Nanobody variants against a thioredoxin-like fold protein

The starting design was a 125-residue nanobody that lay with its CDR3 along a strand and the neighbouring helix of its target, a thioredoxin-like fold domain-containing protein from the Bacteroidota/Chlorobiota group. Every structure and binding outcome here was computed, and nothing was measured.

Target sequence: MNVIKVYGSGCANCLKLTALSTETVNEMGVDFLIEKVEDLQAIVGRGIMQTPALEINGKIVSAGKIPTKSTLQHWIKESLEIQNVG

Starting nanobody: QVQLQESGGGLVQPGGSLRLSCAASGFTISHYTMSWVRQAPGEGREWVSYITGSGGNTYYADSVKGRFTIARDNVKNTLYLLMDSLKSDDTAVYYCARRSNVRYVDDDYFEYNVWGQGTQVTVSS

A model of the two together, with the target as the first chain:
């Protein structure tokens, strides 16, 4: 199952990143789970210094910024290609 | 803007046939699971049929299996429901709906988040 995690405690930018991720995944035609990770110990334990942070299929791809849709599409596509090699 | 528009409903005699259409705009229907859902007077919604995205896998409720066919035309971006051997029990408003490709971890299911306005099918002698 493909998973996106959005790290952050419900801030406006965290909500924007979640919405962008939802829109982008839907447009790409691939099923994803989206998980909001709001627990501070989990955020710090993952080594995240700035929120919102974005993890796609286990890889942190961004922190402290909201990417463009085009950049997010690229990261999602790249993550799917890595999984398909297995 | 994302929109679904159904058409093709009407009054038909038992044993008759109809073809429903659902024109989609603002998105590519082959990227989503698409469904036909009906609601008869005083009843809940019944999922009649669906077709998956790029795989094109189909499902039919037992009540319509063998009589109804779901299809799509990716060039016209349009979903169809071909209805044959219609019965009075098929009388309902028929809706076209798009399933989300996203499920949040706390939800048990993928939501249907885009709906058409519906088209009435009436099977009566």
């Amino acid at each position: 199952m493909n998973v996106i995690k959005v790290y952050g405690s419900g801030c406006a930018n965290c909500l924007k990143l979640t919405a962008l991720s939802t829109e982008t995944v839907n447009e790409m035609g691939v099923d994803f789970l989206i998980e909001k990770v709001e627990d501070l110990q989990a955020i710090v334990g993952r080594g995240i210094m700035q929120t919102p942070a974005l993890e796609i299929n286990g890889k942190i791809v961004s922190a402290g910024k909201i990417p463009t849709k085009s950049t997010l599409q690229h990261w999602i596509k790249e993550s799917l290609e890595i999984q398909n090699v297995g | 803007q994302v929109q679904l528009q159904e058409s093709g409903g009407g009054l038909v005699q038992p044993g008759g046939s109809l073809r429903l259409s659902c024109a989609a705009s603002g998105f590519t229907i082959s990227h989503y699971t698409m469904s036909w859902v009906r609601q008869a007077p005083g009843e809940g919604r019944e999922w009649v049929s669906y077709i998956t995205g790029s795989g094109g896998n189909t499902y039919y409720a037992d009540s319509v299996k063998g009589r109804f066919t779901i299809a799509r035309d990716n060039v016209k971006n349009t979903l169809y429901l071909l209805m044959d051997s219609l019965k009075s029990d098929d009388t309902a408003v028929y809706y076209c709906a798009r399933r989300s490709n996203v499920r949040y971890v706390d939800d048990d299911y993928f939501e249907y988040n885009v709906w058409g306005q519906g088209t009435q099918v009436t099977v009566s002698s």

Numbering runs sequentially along each chain. The binder's Asn101, Arg103 and Val105 paired backbone to backbone with target Phe32 and Ile34, while its Val102 and Tyr104 bridged strand and helix. Its Arg99 and Phe110 met target Asp31, and CDR1 touched the end of the helix. Each mutant was made from the incumbent, the best design so far, and compared with it.

The way I saw it, Y104H+F110N was a large loss for predicted binding. Binder Tyr104 had hydrogen-bonded to target Thr22 and leaned on Ile34, while binder Phe110 had rested against target Asp31. The mutant could not be placed reliably. Both swaps traded a large aromatic for something smaller and more polar, probably costing packing, but their effects could not be separated.

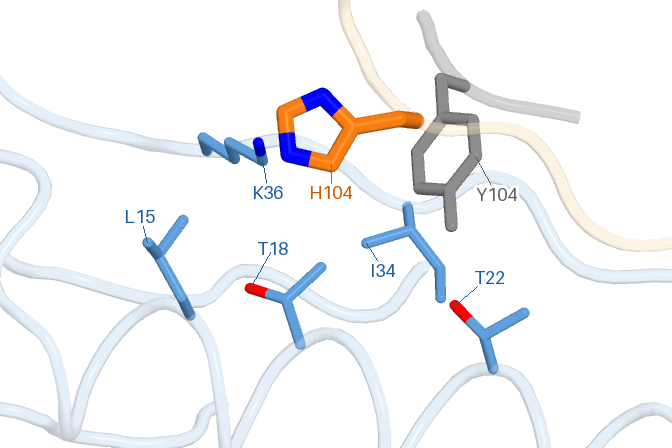
Y104H is overlaid on the incumbent's pose, with the old side chain gray, the new one orange, and target residues including Thr18, Thr22 and Ile34 blue. The close-ups each come from a single predicted structure, whose polar contacts are dashed; the discussion ignores those that don't recur across predictions.

H31Q left the nanobody a much weaker binder in the prediction. In CDR1, His31 had hydrogen-bonded to the backbone of target Glu27 and lain against Gly29, and no dependable binding mode emerged without it. Glutamine can also form hydrogen bonds, so I suspected the flat ring mattered.

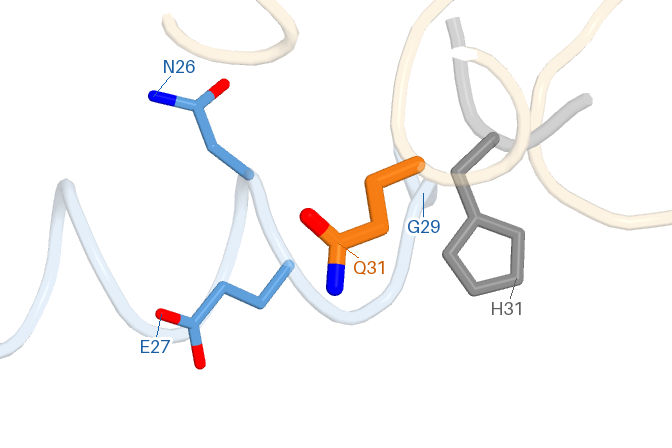
H31Q is shown beside target Asn26, Glu27 and Gly29.

With the binder carrying Y104L, its affinity was expected to fall sharply. Its position on the target became uncertain. Leucine was still hydrophobic, but it lacked a hydroxyl for target Thr22 and perhaps the reach to cover Ile34 as the ring had.

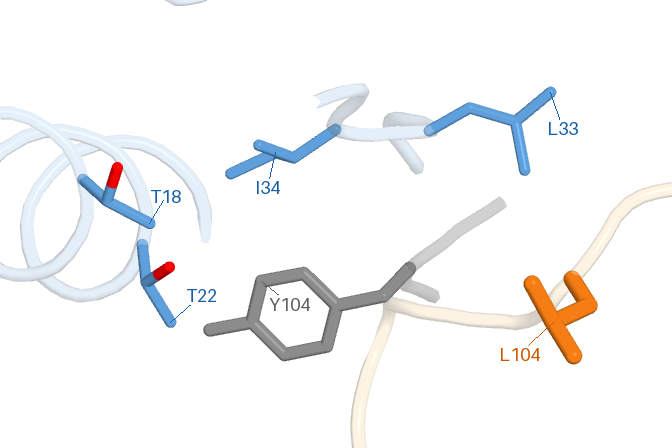
Y104L is overlaid on the incumbent's pose near target Thr18, Thr22 and Ile34.

For the R103L mutant, computed affinity declined. Binder Arg103 had held target Phe32 and Ile34 through backbone hydrogen bonds and nestled against Leu33. Leucine could in principle do both, so the contacts did not explain why the mutant lacked a convincing fit.

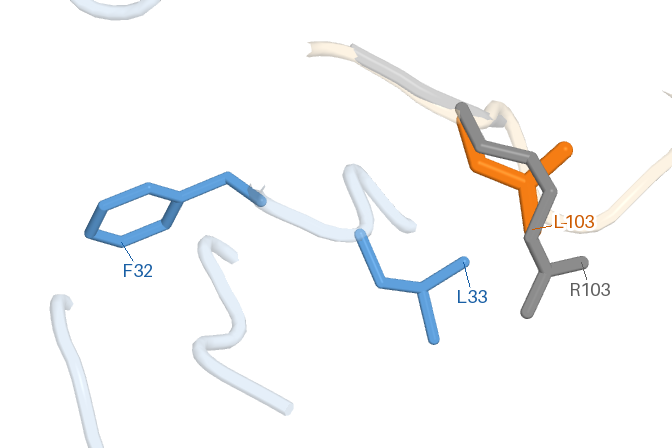
R103L is shown beside target Phe32 and Leu33.

The prediction placed V102I+R103I far below the incumbent. Binder Val102 had sat among target Thr22, Val25 and Ile34, next to the strand pairing made by its neighbour Arg103. An extra methyl may have crowded that niche, but with two swaps and no trustworthy complex, I could not assign the blame.

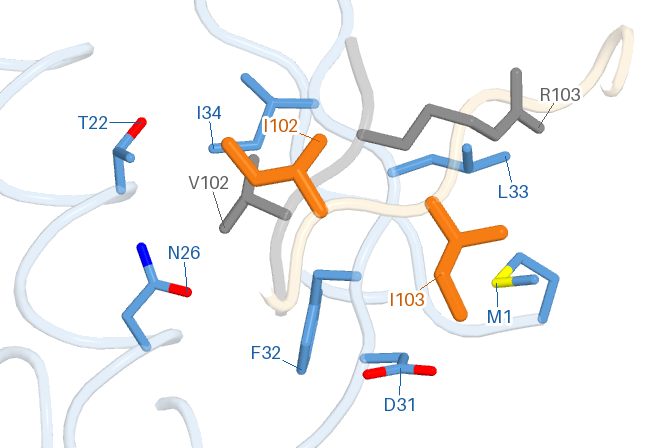
V102I+R103I is overlaid on the incumbent's pose near target Thr22, Phe32, Leu33 and Ile34.

The expected effect of R99D on affinity was strongly detrimental. Binder Arg99 had formed a salt bridge with target Asp31, and the mutant found no clear docking position. Aspartate removed the positive partner and presumably set two negative charges near each other.

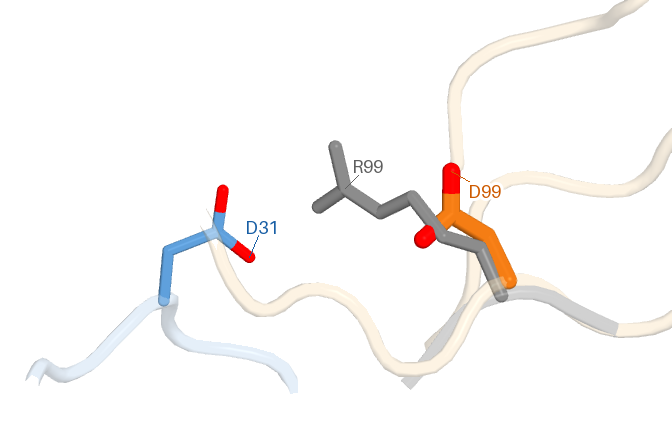
R99D is overlaid on the incumbent's pose near target Asp31.

As I read it, H31D was a loss for modelled binding. No well-defined interface replaced the histidine's contacts with target Glu27 and Gly29. A short, negative side chain probably suited this spot poorly, since a helix's C-terminal end exposes carbonyl oxygens, though neutral glutamine had fared even worse.

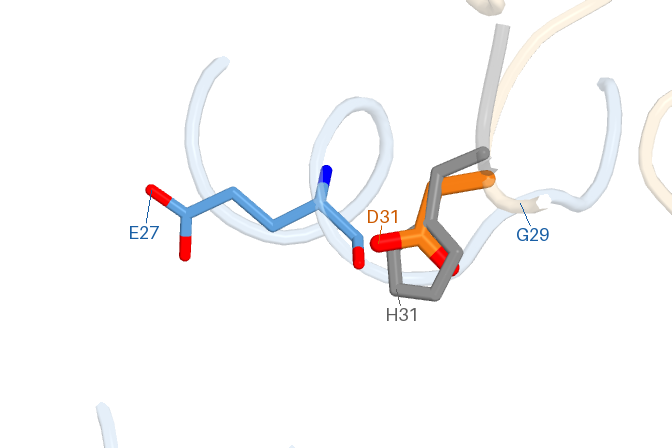
H31D is shown beside target Glu27 and Gly29.

V102H+R103L left the nanobody a far weaker predicted binder. The complex was too uncertain to read. Since R103L alone had cost less, the histidine probably added harm by bringing a bulky polar ring into valine's niche among target Thr22, Val25 and Ile34.

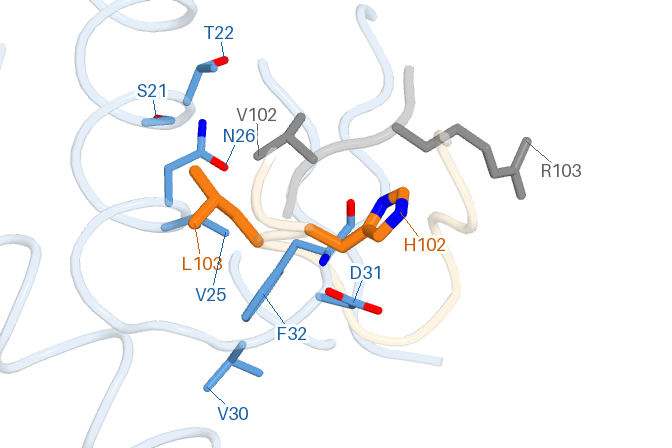
V102H+R103L is overlaid on the incumbent's pose near target Thr22, Val25, Asn26 and Phe32.

Once the binder carried Y104G, its computed affinity fell steeply. Glycine left no side chain to reach target Thr22 or Ile34, and no credible placement remained. Its flexibility may also have loosened the stretch of CDR3 that paired with the target strand.

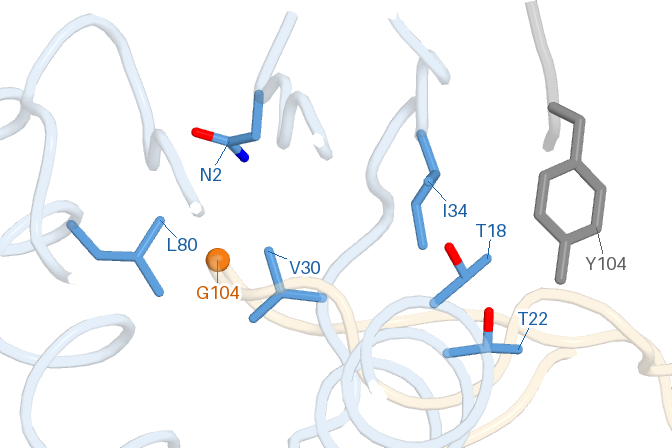
Y104G is overlaid on the incumbent's pose near target Thr18, Thr22 and Ile34.

For the R99D+F110P mutant, predicted affinity declined severely. Both binder residues that had met target Asp31 were replaced, and the binding mode was unresolved. R99D had been very damaging alone, so this said little about the proline.

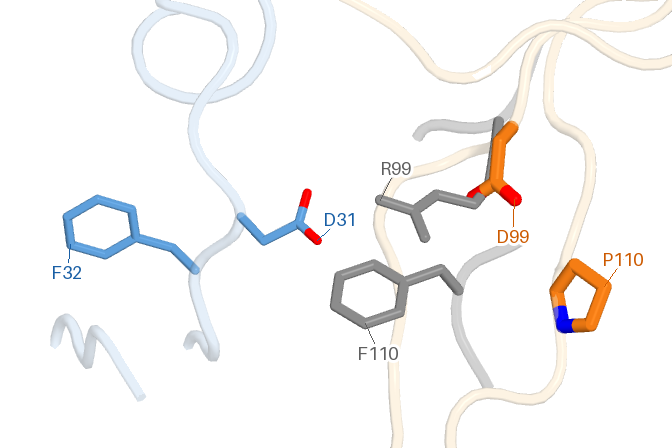
R99D+F110P is overlaid on the incumbent's pose near target Asp31 and Phe32.

Modelling placed Y32P far below the incumbent. In CDR1, Tyr32 had lain against target Asn26 and hydrogen-bonded to its backbone. The mutant had no reliable seat, plausibly because proline offered neither aromatic ring nor hydroxyl and constrained the loop.

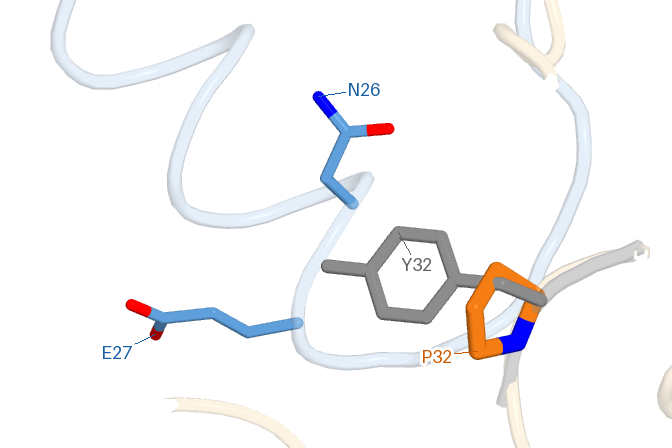
Y32P is overlaid on the incumbent's pose near target Asn26 and Glu27.

The computed effect of R99M+Y104F on affinity was heavily detrimental. The swaps removed the charge that had paired with target Asp31 and the hydroxyl that had reached Thr22, leaving the arrangement in doubt. Given R99D, I suspected the lost salt bridge, although this pair did not isolate it. The starting design remained the incumbent.

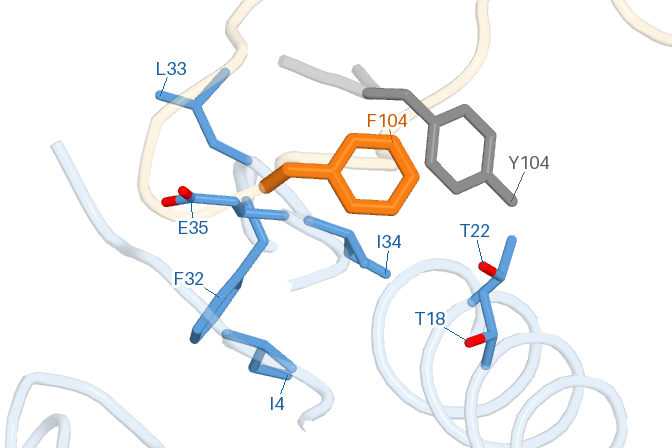
Y104F is overlaid on the incumbent's pose near target Thr18, Thr22 and Ile34.

To my eye, Y104F+V105A was a gain for predicted binding, and it became the incumbent. Binder Phe104 gave up the hydrogen bond to target Thr22, kept Ile34 and now touched Thr18. Binder Ala105 retained valine's backbone bond to target Ile34 and its contact with Glu35, but lost Leu33 in this model. Neither swap could take sole credit. Still, the hydroxyl looked dispensable, suggesting that the six-membered aromatic ring was what histidine, leucine and glycine had lacked. It also strengthened my suspicion of R99M in the previous mutant.

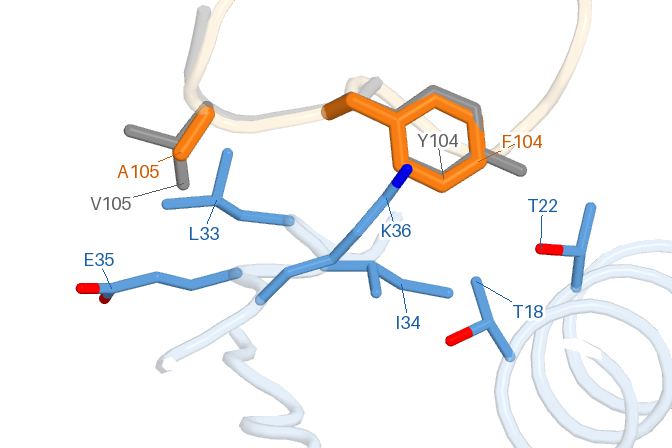
Y104F+V105A is shown beside target Thr18, Thr22, Leu33, Ile34 and Glu35.

N101D left this new incumbent a much weaker binder in the model. Binder Asn101 had hydrogen-bonded with target Asn26, pressed against Asn26 and Gly29, and paired with the backbone of Phe32. The mutant could not be docked with confidence. Aspartate has nearly the same shape but replaces an amide donor with a charged acceptor, which probably broke the bond to the target's Asn26 backbone.

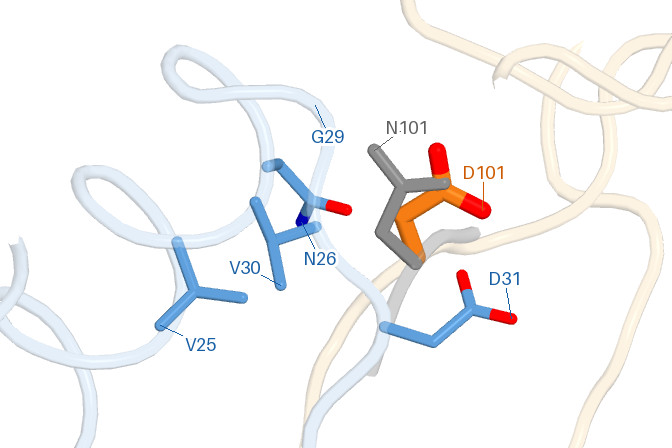
N101D is overlaid on the incumbent's pose near target Val25, Asn26 and Gly29.

With the binder carrying I29F, its predicted affinity rose, and the swap was kept. Neither isoleucine nor phenylalanine at this CDR1 position touched the target consistently, but nearby binder His31 gained a contact with target Met28. The larger side chain may have adjusted the loop from behind.

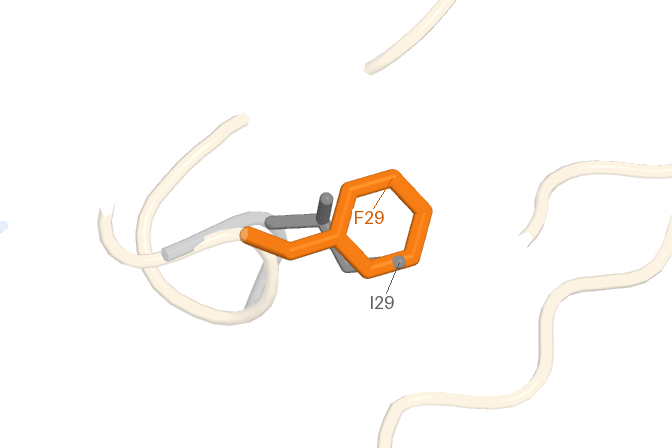
I29F is shown with no target residue close enough to draw.

For the Y109D mutant, computed affinity improved, and this swap also joined the incumbent. This CDR3 position made no persistent contact with the target as either tyrosine or aspartate, so the contacts did not explain the gain.

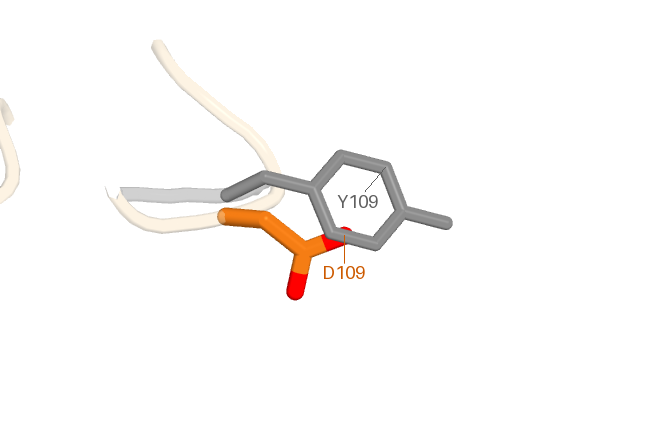
Y109D is shown with no target residue near enough to include.

The calculation placed R99K+R103K far below the incumbent. Both swaps preserved positive charge, yet no secure complex emerged. Lysine may have missed the geometry of binder Arg99's salt bridge to target Asp31, or of binder Arg103's fit against target Leu33. Charge alone seemed insufficient at one position at least.

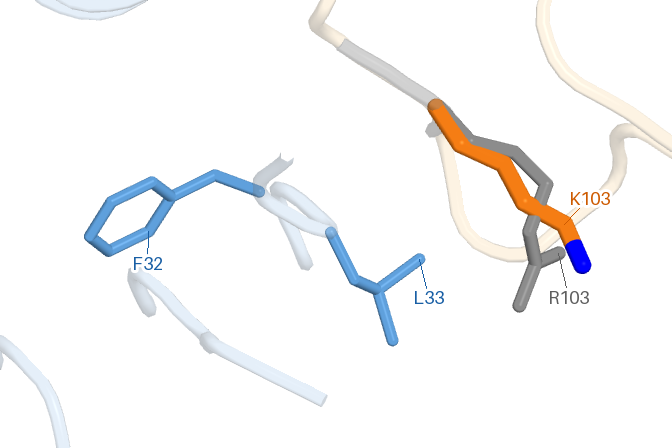
R103K is shown beside target Phe32 and Leu33.

The best design overall carried I29F+Y104F+V105A+Y109D, and its predicted binding was far better than the start's. Its interface was modelled with moderate confidence. In it, binder Ala105 touched target Leu33 as valine once had, while binder Tyr32 lay against target Asn26 without its original hydrogen bond.

Final nanobody: QVQLQESGGGLVQPGGSLRLSCAASGFTFSHYTMSWVRQAPGEGREWVSYITGSGGNTYYADSVKGRFTIARDNVKNTLYLLMDSLKSDDTAVYYCARRSNVRFADDDDFEYNVWGQGTQVTVSS

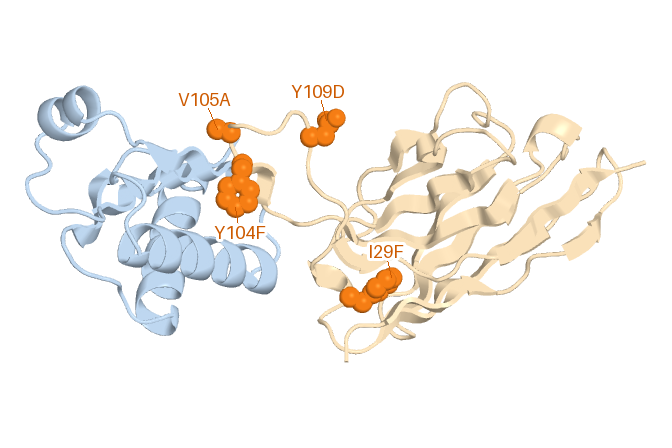
The final complex is shown with the target pale blue, the binder pale orange, and side chains that differ from the start as orange spheres.

Taken together, the predictions favored a binder whose residues 101, 103 and 105 paired with the backbone of target Phe32 and Ile34. Along that stretch they preferred an amide at 101 for target Asn26, a compact valine at 102, arginine at 103 and a six-membered aromatic ring at 104, with alanine sufficient at 105 beside Phe104. Around it, the best binder kept Arg99 and Phe110 against target Asp31, and its His31, Tyr32 and Ser100 at the end of the target helix. Away from direct contact, the predictions favored binder Phe29 and Asp109. They disfavored acids at binder positions 31, 99 and 101, loss of the rings at 31, 32 and 104, and the pairs that enlarged 102 or exchanged both arginines for lysine.